# A nanobody against the RelE toxin

The target is the addiction module toxin RelE from Bacteroidota: MLKLNVSKTEYFEKLVKKLTKKYRNIENDIDSFLAEIENIEDLGISLGSNLYKARIKNTDNNKGKSGGYRLISYLQLKDNELTMIYIYSKSQLENISENELDNIIVETYNRQR

The starting binder is a nanobody: QVQLQESGGGLVQAGGSLRLSCAASERLSRRQKMGWFRQGPGKEREFAAAITWNEIMLYYADSVKGRFTISRDNDKNTVYLQMNSLKPDDTAVYYCAASLKSGRGWYNSPDAYNYWGQGTQVTVSS

Predicted complex (target, then binder):
């Protein structure tokens, strides 16, 4: 049976705290997403290097998953560990595409590990 | 009106083990988490561990990671906390908690949990 020990980086915590100022239900939205995970595919699309991107409904802006949050997580399946490393709101992107931001996140995390 | 009842507390020497149990008075619905919080003498209640209904997501405070193991038996409406390598600092009243999805906060916030047991004392002597 799949079991994952969930953790979050200090940077992830700062991102959530900042988003909470505008989106008060972000923690509940993340919790609801994690409670529905039944298999690895539910973590979202692979970004390579054991990084996954999930779309999470933002219940504060009513745009569904396509207009909600993007959660980047790191899966160490051998160790049964899932680490949340980055989160952003798609509706708050300005002069950067989603793909460009995802690439920066992946490159930054790979360099720091 | 879910009632939670903890058991398994007691006195143990440092390095020892205890297993706590928490039985719910009725079957909890899907998406409900169960968890454990603890409150030591003169301290605020702090998060220890939580587990999702489907048993896939496990959460631990850094202070207990590697020593405590949370599990649940949904057929018995019961959550367990296996506590190994106990230290005097683990001395606390341990509270069982269950969420309804309507709470605010995340797994480590008491605000995320709507139902609470009365607590069971764990005392770890040197």

The site combines the target's N-terminal strand with neighbouring helices. CDR2 runs along the strand, pairing its backbone with target Leu4 and Val6, while binder Met57 sits among target Leu4, Val6, Leu34, Ile37 and Leu82. In CDR1, Arg31 and Lys33 form salt bridges with target Glu36 and Asp31, respectively. CDR3 places Trp106 against target Lys8, Phe12, Glu27, Ile30, Asp31 and Met84.

Numbering is sequential along each chain and follows no antibody scheme. All structures and effects on binding are computed, and none has been tested experimentally. Each mutant is compared with the baseline, meaning the best design so far.

## The helix face and the strand edge

The first mutant, p.Tyr59Phe with p.Gly105Asp, comes out behind in the prediction. Phe59 keeps the tyrosine's contact with target Val6 and adds Leu34. Gly105 only grazes the target, whereas aspartate brings a negative charge near target Glu27, so repulsion may outweigh the extra packing.

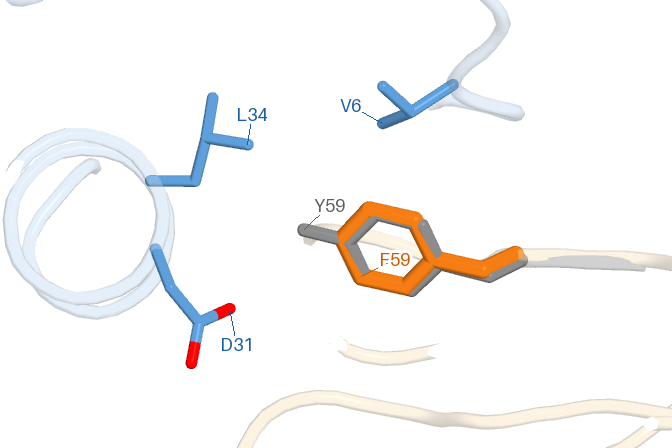
The p.Tyr59Phe site, with the old side chain gray, the new one orange, and target Val6, Asp31 and Leu34 blue. Only one of the repeated predictions is pictured each time, with dashes for its possible hydrogen bonds; only those that persist from model to model count as bonds in the text.

Combining p.Arg31Phe, p.Gly105Asn and p.Tyr107Lys is predicted to be damaging. Binder position 31 loses its salt bridge to target Glu36, and Asn105 stays peripheral. Lys107 gains a salt bridge to target Glu27, and binder Trp53 a hydrogen bond to the target Ala35 backbone, but these apparently do not compensate.

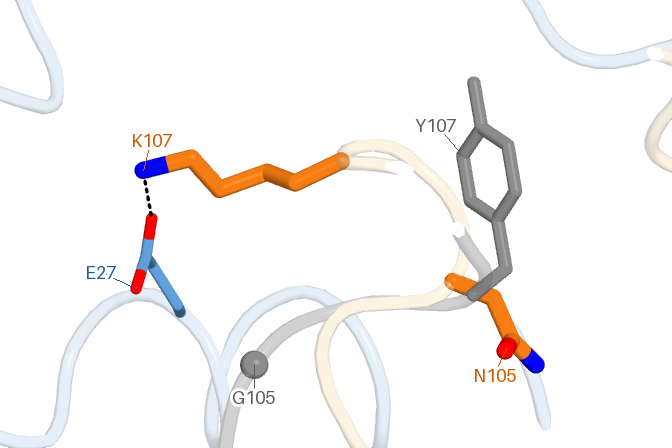
The p.Gly105Asn and p.Tyr107Lys sites near target Glu27, with the old binder laid onto the new pose.

With p.Thr52Ser, p.Asn54Leu and p.Leu58Thr, the modelled interface deteriorates sharply. The nanobody cannot be placed reliably, so only the old contacts offer clues. Leucine cannot reproduce Asn54's hydrogen bond to the target Ile37 backbone, and the smaller residues at 52 and 58 may pack less well against target Ala35 and Lys3.

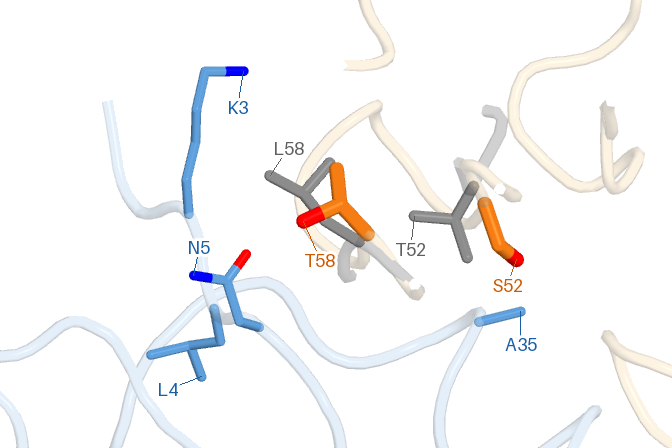
The p.Leu58Thr and p.Thr52Ser substitutions laid onto the baseline pose, beside target Lys3, Leu4, Asn5 and Ala35.

The pair p.Ile56Val and p.Asn108Asp is predicted to stabilize the complex. Val56 preserves the backbone bond to target Leu4 and the packing against Leu2, while exchanging target Glu38 for Ile37. Where Asn108 merely brushes target Lys8, aspartate forms a salt bridge, and binder Tyr107 also settles against that lysine. Charge pairing is a plausible explanation, though neither substitution is tested alone. Both enter the baseline.

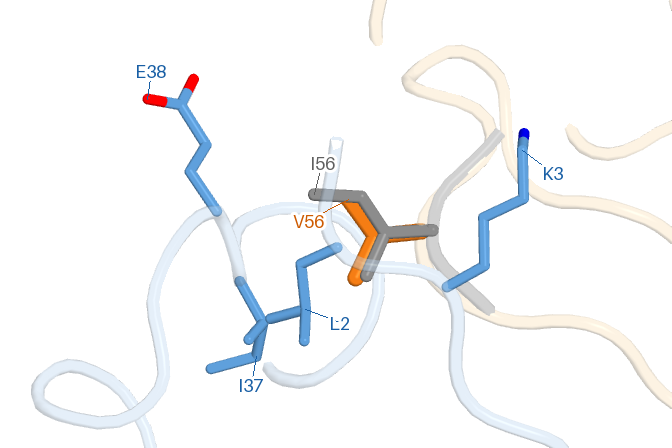
The p.Ile56Val site among target Leu2, Lys3, Ile37 and Glu38.

## The charged rim

Computed binding goes down with p.Arg31Asn, p.Lys33Ile and p.Glu55Gln. The neutral replacements give up salt bridges to target Glu36, Asp31 and Lys3, respectively. Gln55 retains the backbone hydrogen bond to target Lys3, which suggests that the charges contribute something of their own.

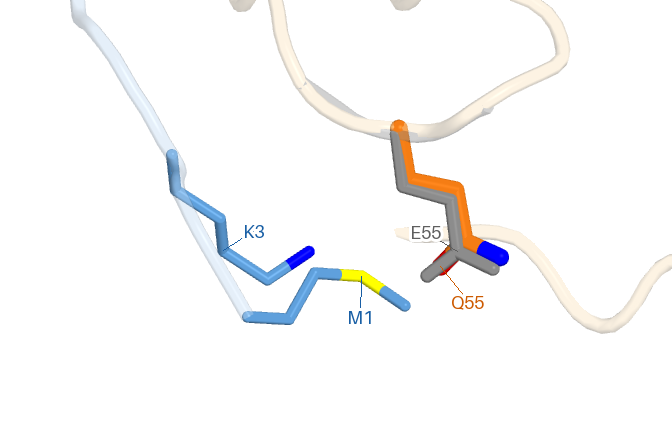
The p.Glu55Gln site beside target Met1 and Lys3.

Together, p.Glu55Phe and p.Leu58Glu are predicted to be severely damaging. Phe55 loses both the salt bridge and the hydrogen bond to target Lys3. Glu58 still pairs with the backbone of target Leu4 and Val6, but a charged side chain may cover this strand less well than leucine.

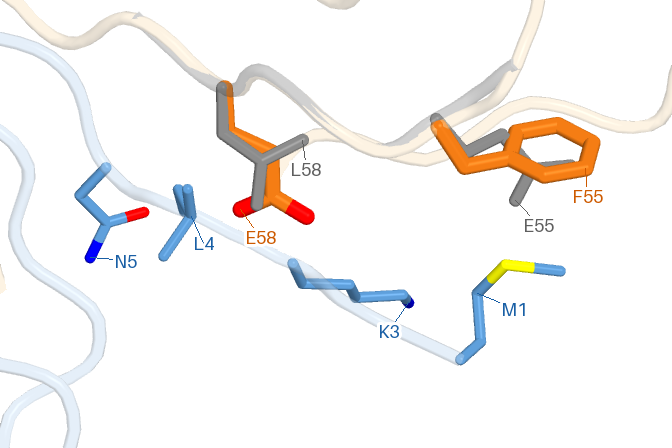
The p.Leu58Glu and p.Glu55Phe sites along target Met1, Lys3, Leu4 and Asn5.

The mutant carrying p.Lys101Ser and p.Gly105His is predicted to destabilize the complex. Lys101's backbone hydrogen bond to target Asn28 disappears, and His105 only skims target Glu27 and Asp31. Binder Trp106 also loses target Leu34, perhaps because the loop shifts.

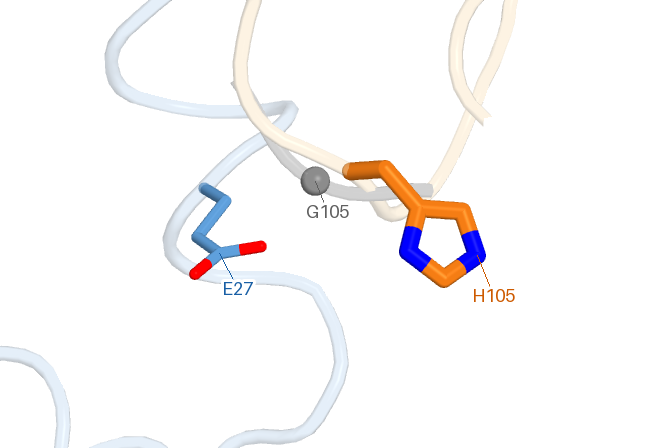
The p.Gly105His site near target Glu27.

Introducing p.Arg31Pro, p.Lys33His and p.Val56Gly puts the design far behind in the prediction. No dependable arrangement emerges. The substitutions remove the CDR1 partners of target Glu36 and Asp31, along with the side chain lying against target Leu2 and Ile37. Proline and glycine could also disturb the loop conformations.

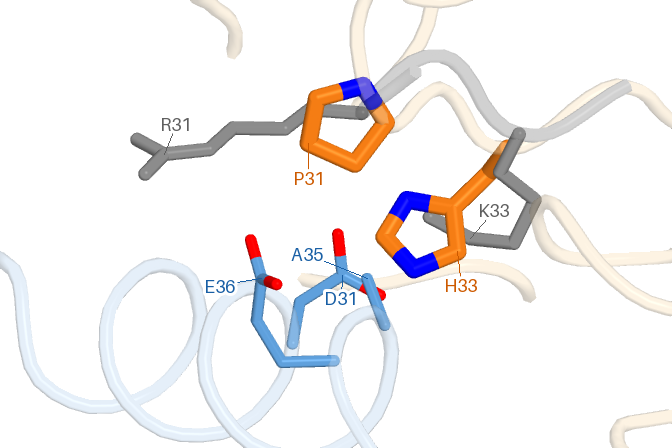
The p.Arg31Pro and p.Lys33His substitutions laid onto the baseline pose, facing target Asp31, Ala35 and Glu36.

## The hydrophobic centre and the CDR2 strand

The set p.Met57Ile, p.Trp106Phe and p.Tyr107Met is predicted to be tolerated, with essentially no net change. Ile57 and Phe106 keep most of the old packing, losing target Leu82 and Phe12, respectively. Met107 leaves target Lys8 for Leu34 and a backbone hydrogen bond to target Asp31. The centre seems to accept other hydrophobic shapes, but these substitutions are not carried forward.

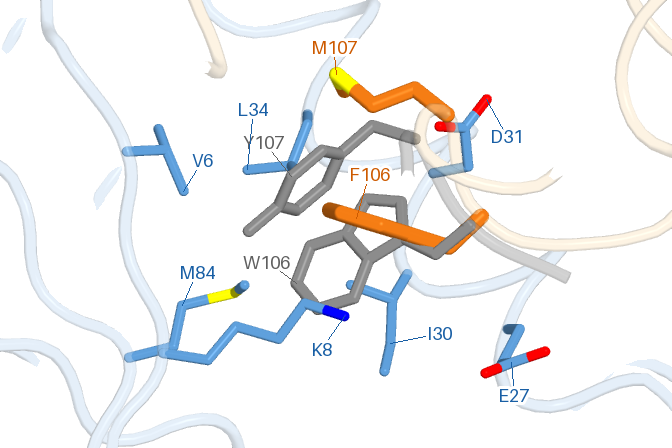
The p.Trp106Phe and p.Tyr107Met sites among target Lys8, Glu27, Ile30, Asp31, Leu34 and Met84.

Computed binding drops steeply with p.Glu55Trp, p.Val56Asp and p.Leu58His. The new geometry is too uncertain to read. Tryptophan cannot supply Glu55's salt bridge to target Lys3, and aspartate would put a charge where valine meets target Leu2 and Ile37. Either could unsettle the strand pairing in which binder Leu58 takes part.

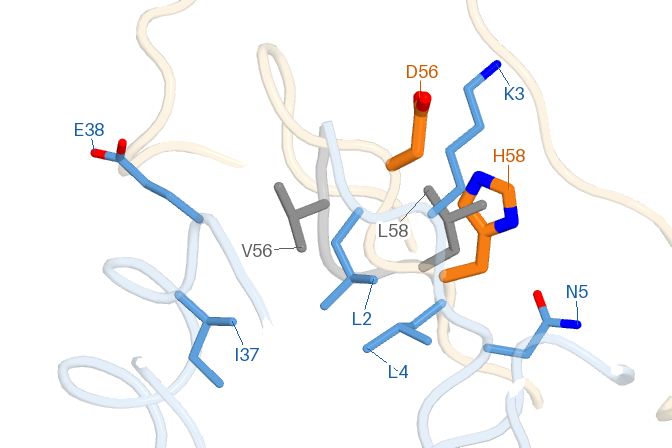
The p.Val56Asp and p.Leu58His sites with target Leu2, Lys3, Leu4, Asn5 and Ile37.

The combination of p.Val56Leu and p.Tyr59Val is predicted to destabilize the complex greatly, and it yields no trustworthy placement. Leucine lacks the strand-favouring β-branch shared by valine and isoleucine, while Val59 may be too short to cover target Val6 as tyrosine does. The two effects cannot be separated.

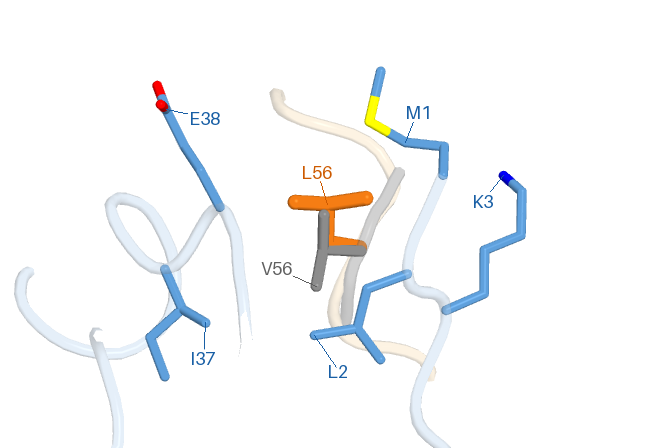
The p.Val56Leu site among target Met1, Leu2, Lys3, Ile37 and Glu38.

The modelled interface deteriorates with p.Asn54His and p.Gly103Tyr. His54 rests against target Glu36 and Glu38 but gives up asparagine's hydrogen bonds to the backbone of target Ala35 and Ile37. Tyr103, like glycine, hardly reaches target Asn28. Binder Asp108 also loses its salt bridge, so the new packing seems a poor exchange for the polar contacts.

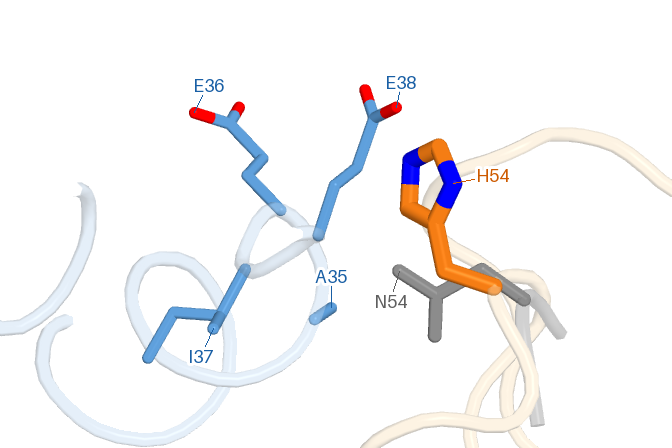
The p.Asn54His site beside target Ala35, Glu36, Ile37 and Glu38.

Pairing p.Leu58Lys with p.Gly103Pro is predicted to be strongly damaging. Lys58 maintains the strand pairing and Pro103 remains marginal, but the backbone hydrogen bonds from binder Glu55 to target Lys3 and from binder Lys101 to target Asn28 vanish. Lysine may sit poorly beside target Lys3, or proline may distort CDR3, though the contacts do not fully explain so large an effect.

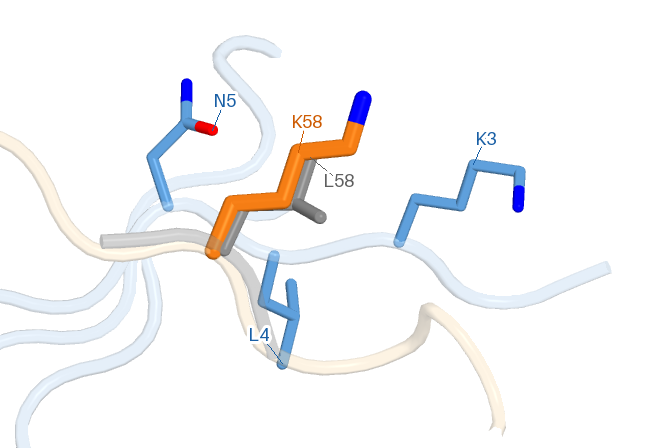
The p.Leu58Lys site along target Lys3, Leu4 and Asn5.

## The pocket under CDR3

The mutant with p.Glu55Val, p.Trp106Tyr and p.Tyr107Leu comes out far behind in the prediction, with no reliable binding geometry. Valine removes the charge that pairs with target Lys3, and Leu107 replaces the ring lying against target Lys8. Tyr106 might also bring a hydroxyl into the hydrophobic patch around target Phe12 and Ile30.

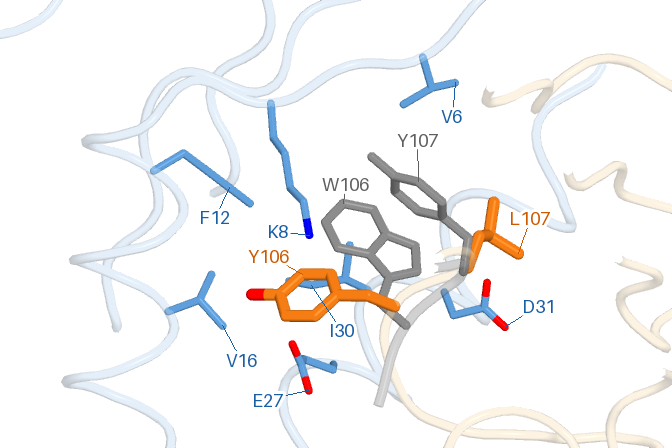
The p.Trp106Tyr and p.Tyr107Leu substitutions laid onto the baseline pose, near target Lys8, Phe12, Val16, Glu27 and Ile30.

With p.Lys101Val, p.Gly103Ser and p.Trp106Phe, computed binding goes up. Phe106 keeps target Lys8, Glu27 and Ile30 and reaches Val16, shedding tryptophan's other contacts. Val101 loses the hydrogen bond to target Asn28, which Ser103 only brushes, but binder Lys33 now bonds to that asparagine, and binder Tyr60 meets target Asn5. The gain may reflect a resettling of the interface, since Phe106 also appears in the earlier neutral mutant. All three substitutions join the baseline.

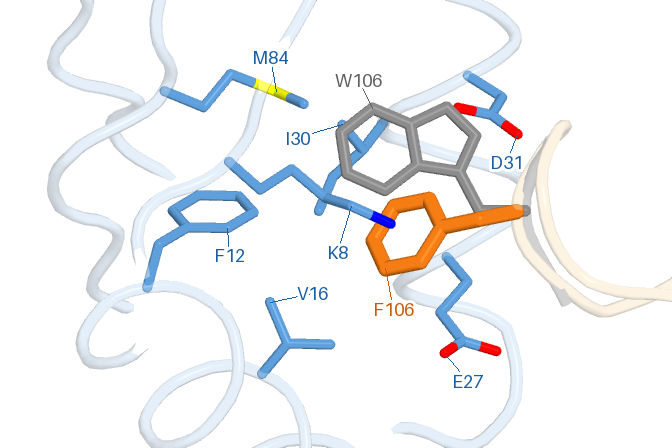
The p.Trp106Phe site among target Lys8, Phe12, Val16, Glu27, Ile30, Asp31 and Met84.

Adding p.Lys33Gln and p.Phe106Asn makes the modelled interface deteriorate severely. Gln33 loses lysine's contacts with target Asn28 and Asp31. Asn106 gives up the ring's packing and just grazes target Glu27 and Asp31, probably being too small and polar for the pocket.

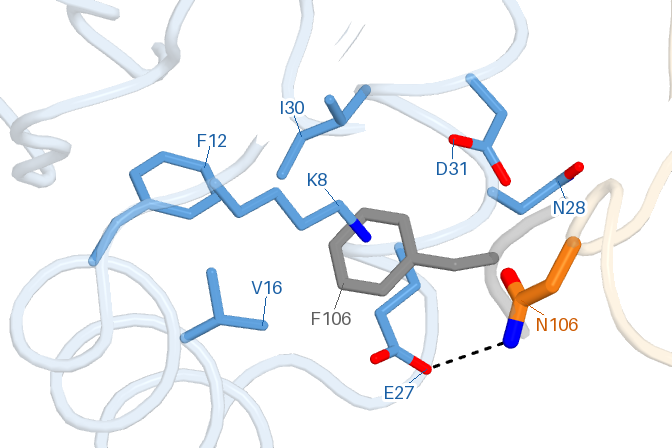
The p.Phe106Asn site with target Lys8, Phe12, Val16, Glu27, Ile30 and Asp31.

## The whole interface

The best design carries p.Ile56Val, p.Lys101Val, p.Gly103Ser, p.Trp106Phe and p.Asn108Asp. It comes out ahead of the start in the prediction, with a confidently modelled interface.

Its sequence is: QVQLQESGGGLVQAGGSLRLSCAASERLSRRQKMGWFRQGPGKEREFAAAITWNEVMLYYADSVKGRFTISRDNDKNTVYLQMNSLKPDDTAVYYCAASLVSSRGFYDSPDAYNYWGQGTQVTVSS

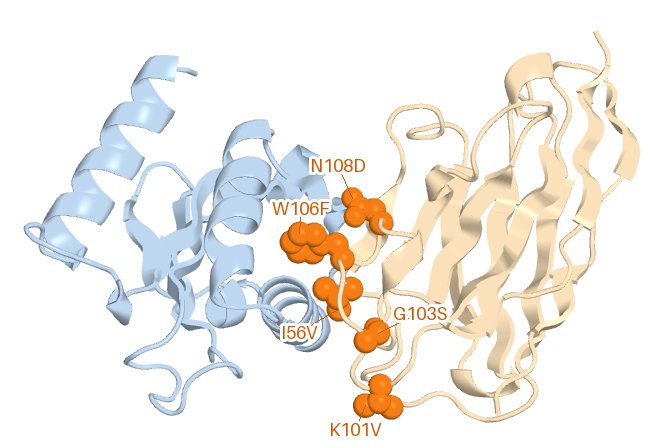
The final complex, with the target pale blue, the binder pale orange and the side chains that differ from the start as orange spheres.

The predictions favour a binder whose CDR2 pairs with the backbone of target Leu4 and Val6. That stretch carries a β-branched hydrophobic residue at 56, methionine or possibly isoleucine at 57, leucine at 58 and tyrosine at 59. A second anchor, phenylalanine or tryptophan at binder position 106, occupies the pocket by target Ile30. Around these, the favoured polar partners are Asn54 for the backbone of target Ala35 and Ile37, Glu55 for target Lys3, Asp108 for target Lys8, and Lys33 for target Asn28 and Asp31.

The predictions disfavour charges at binder positions 56 and 58, a small polar residue at 106, and replacement of Lys33, Asn54, Glu55 or Gly105. Because every mutant combines substitutions, each of these single-position preferences remains an inference.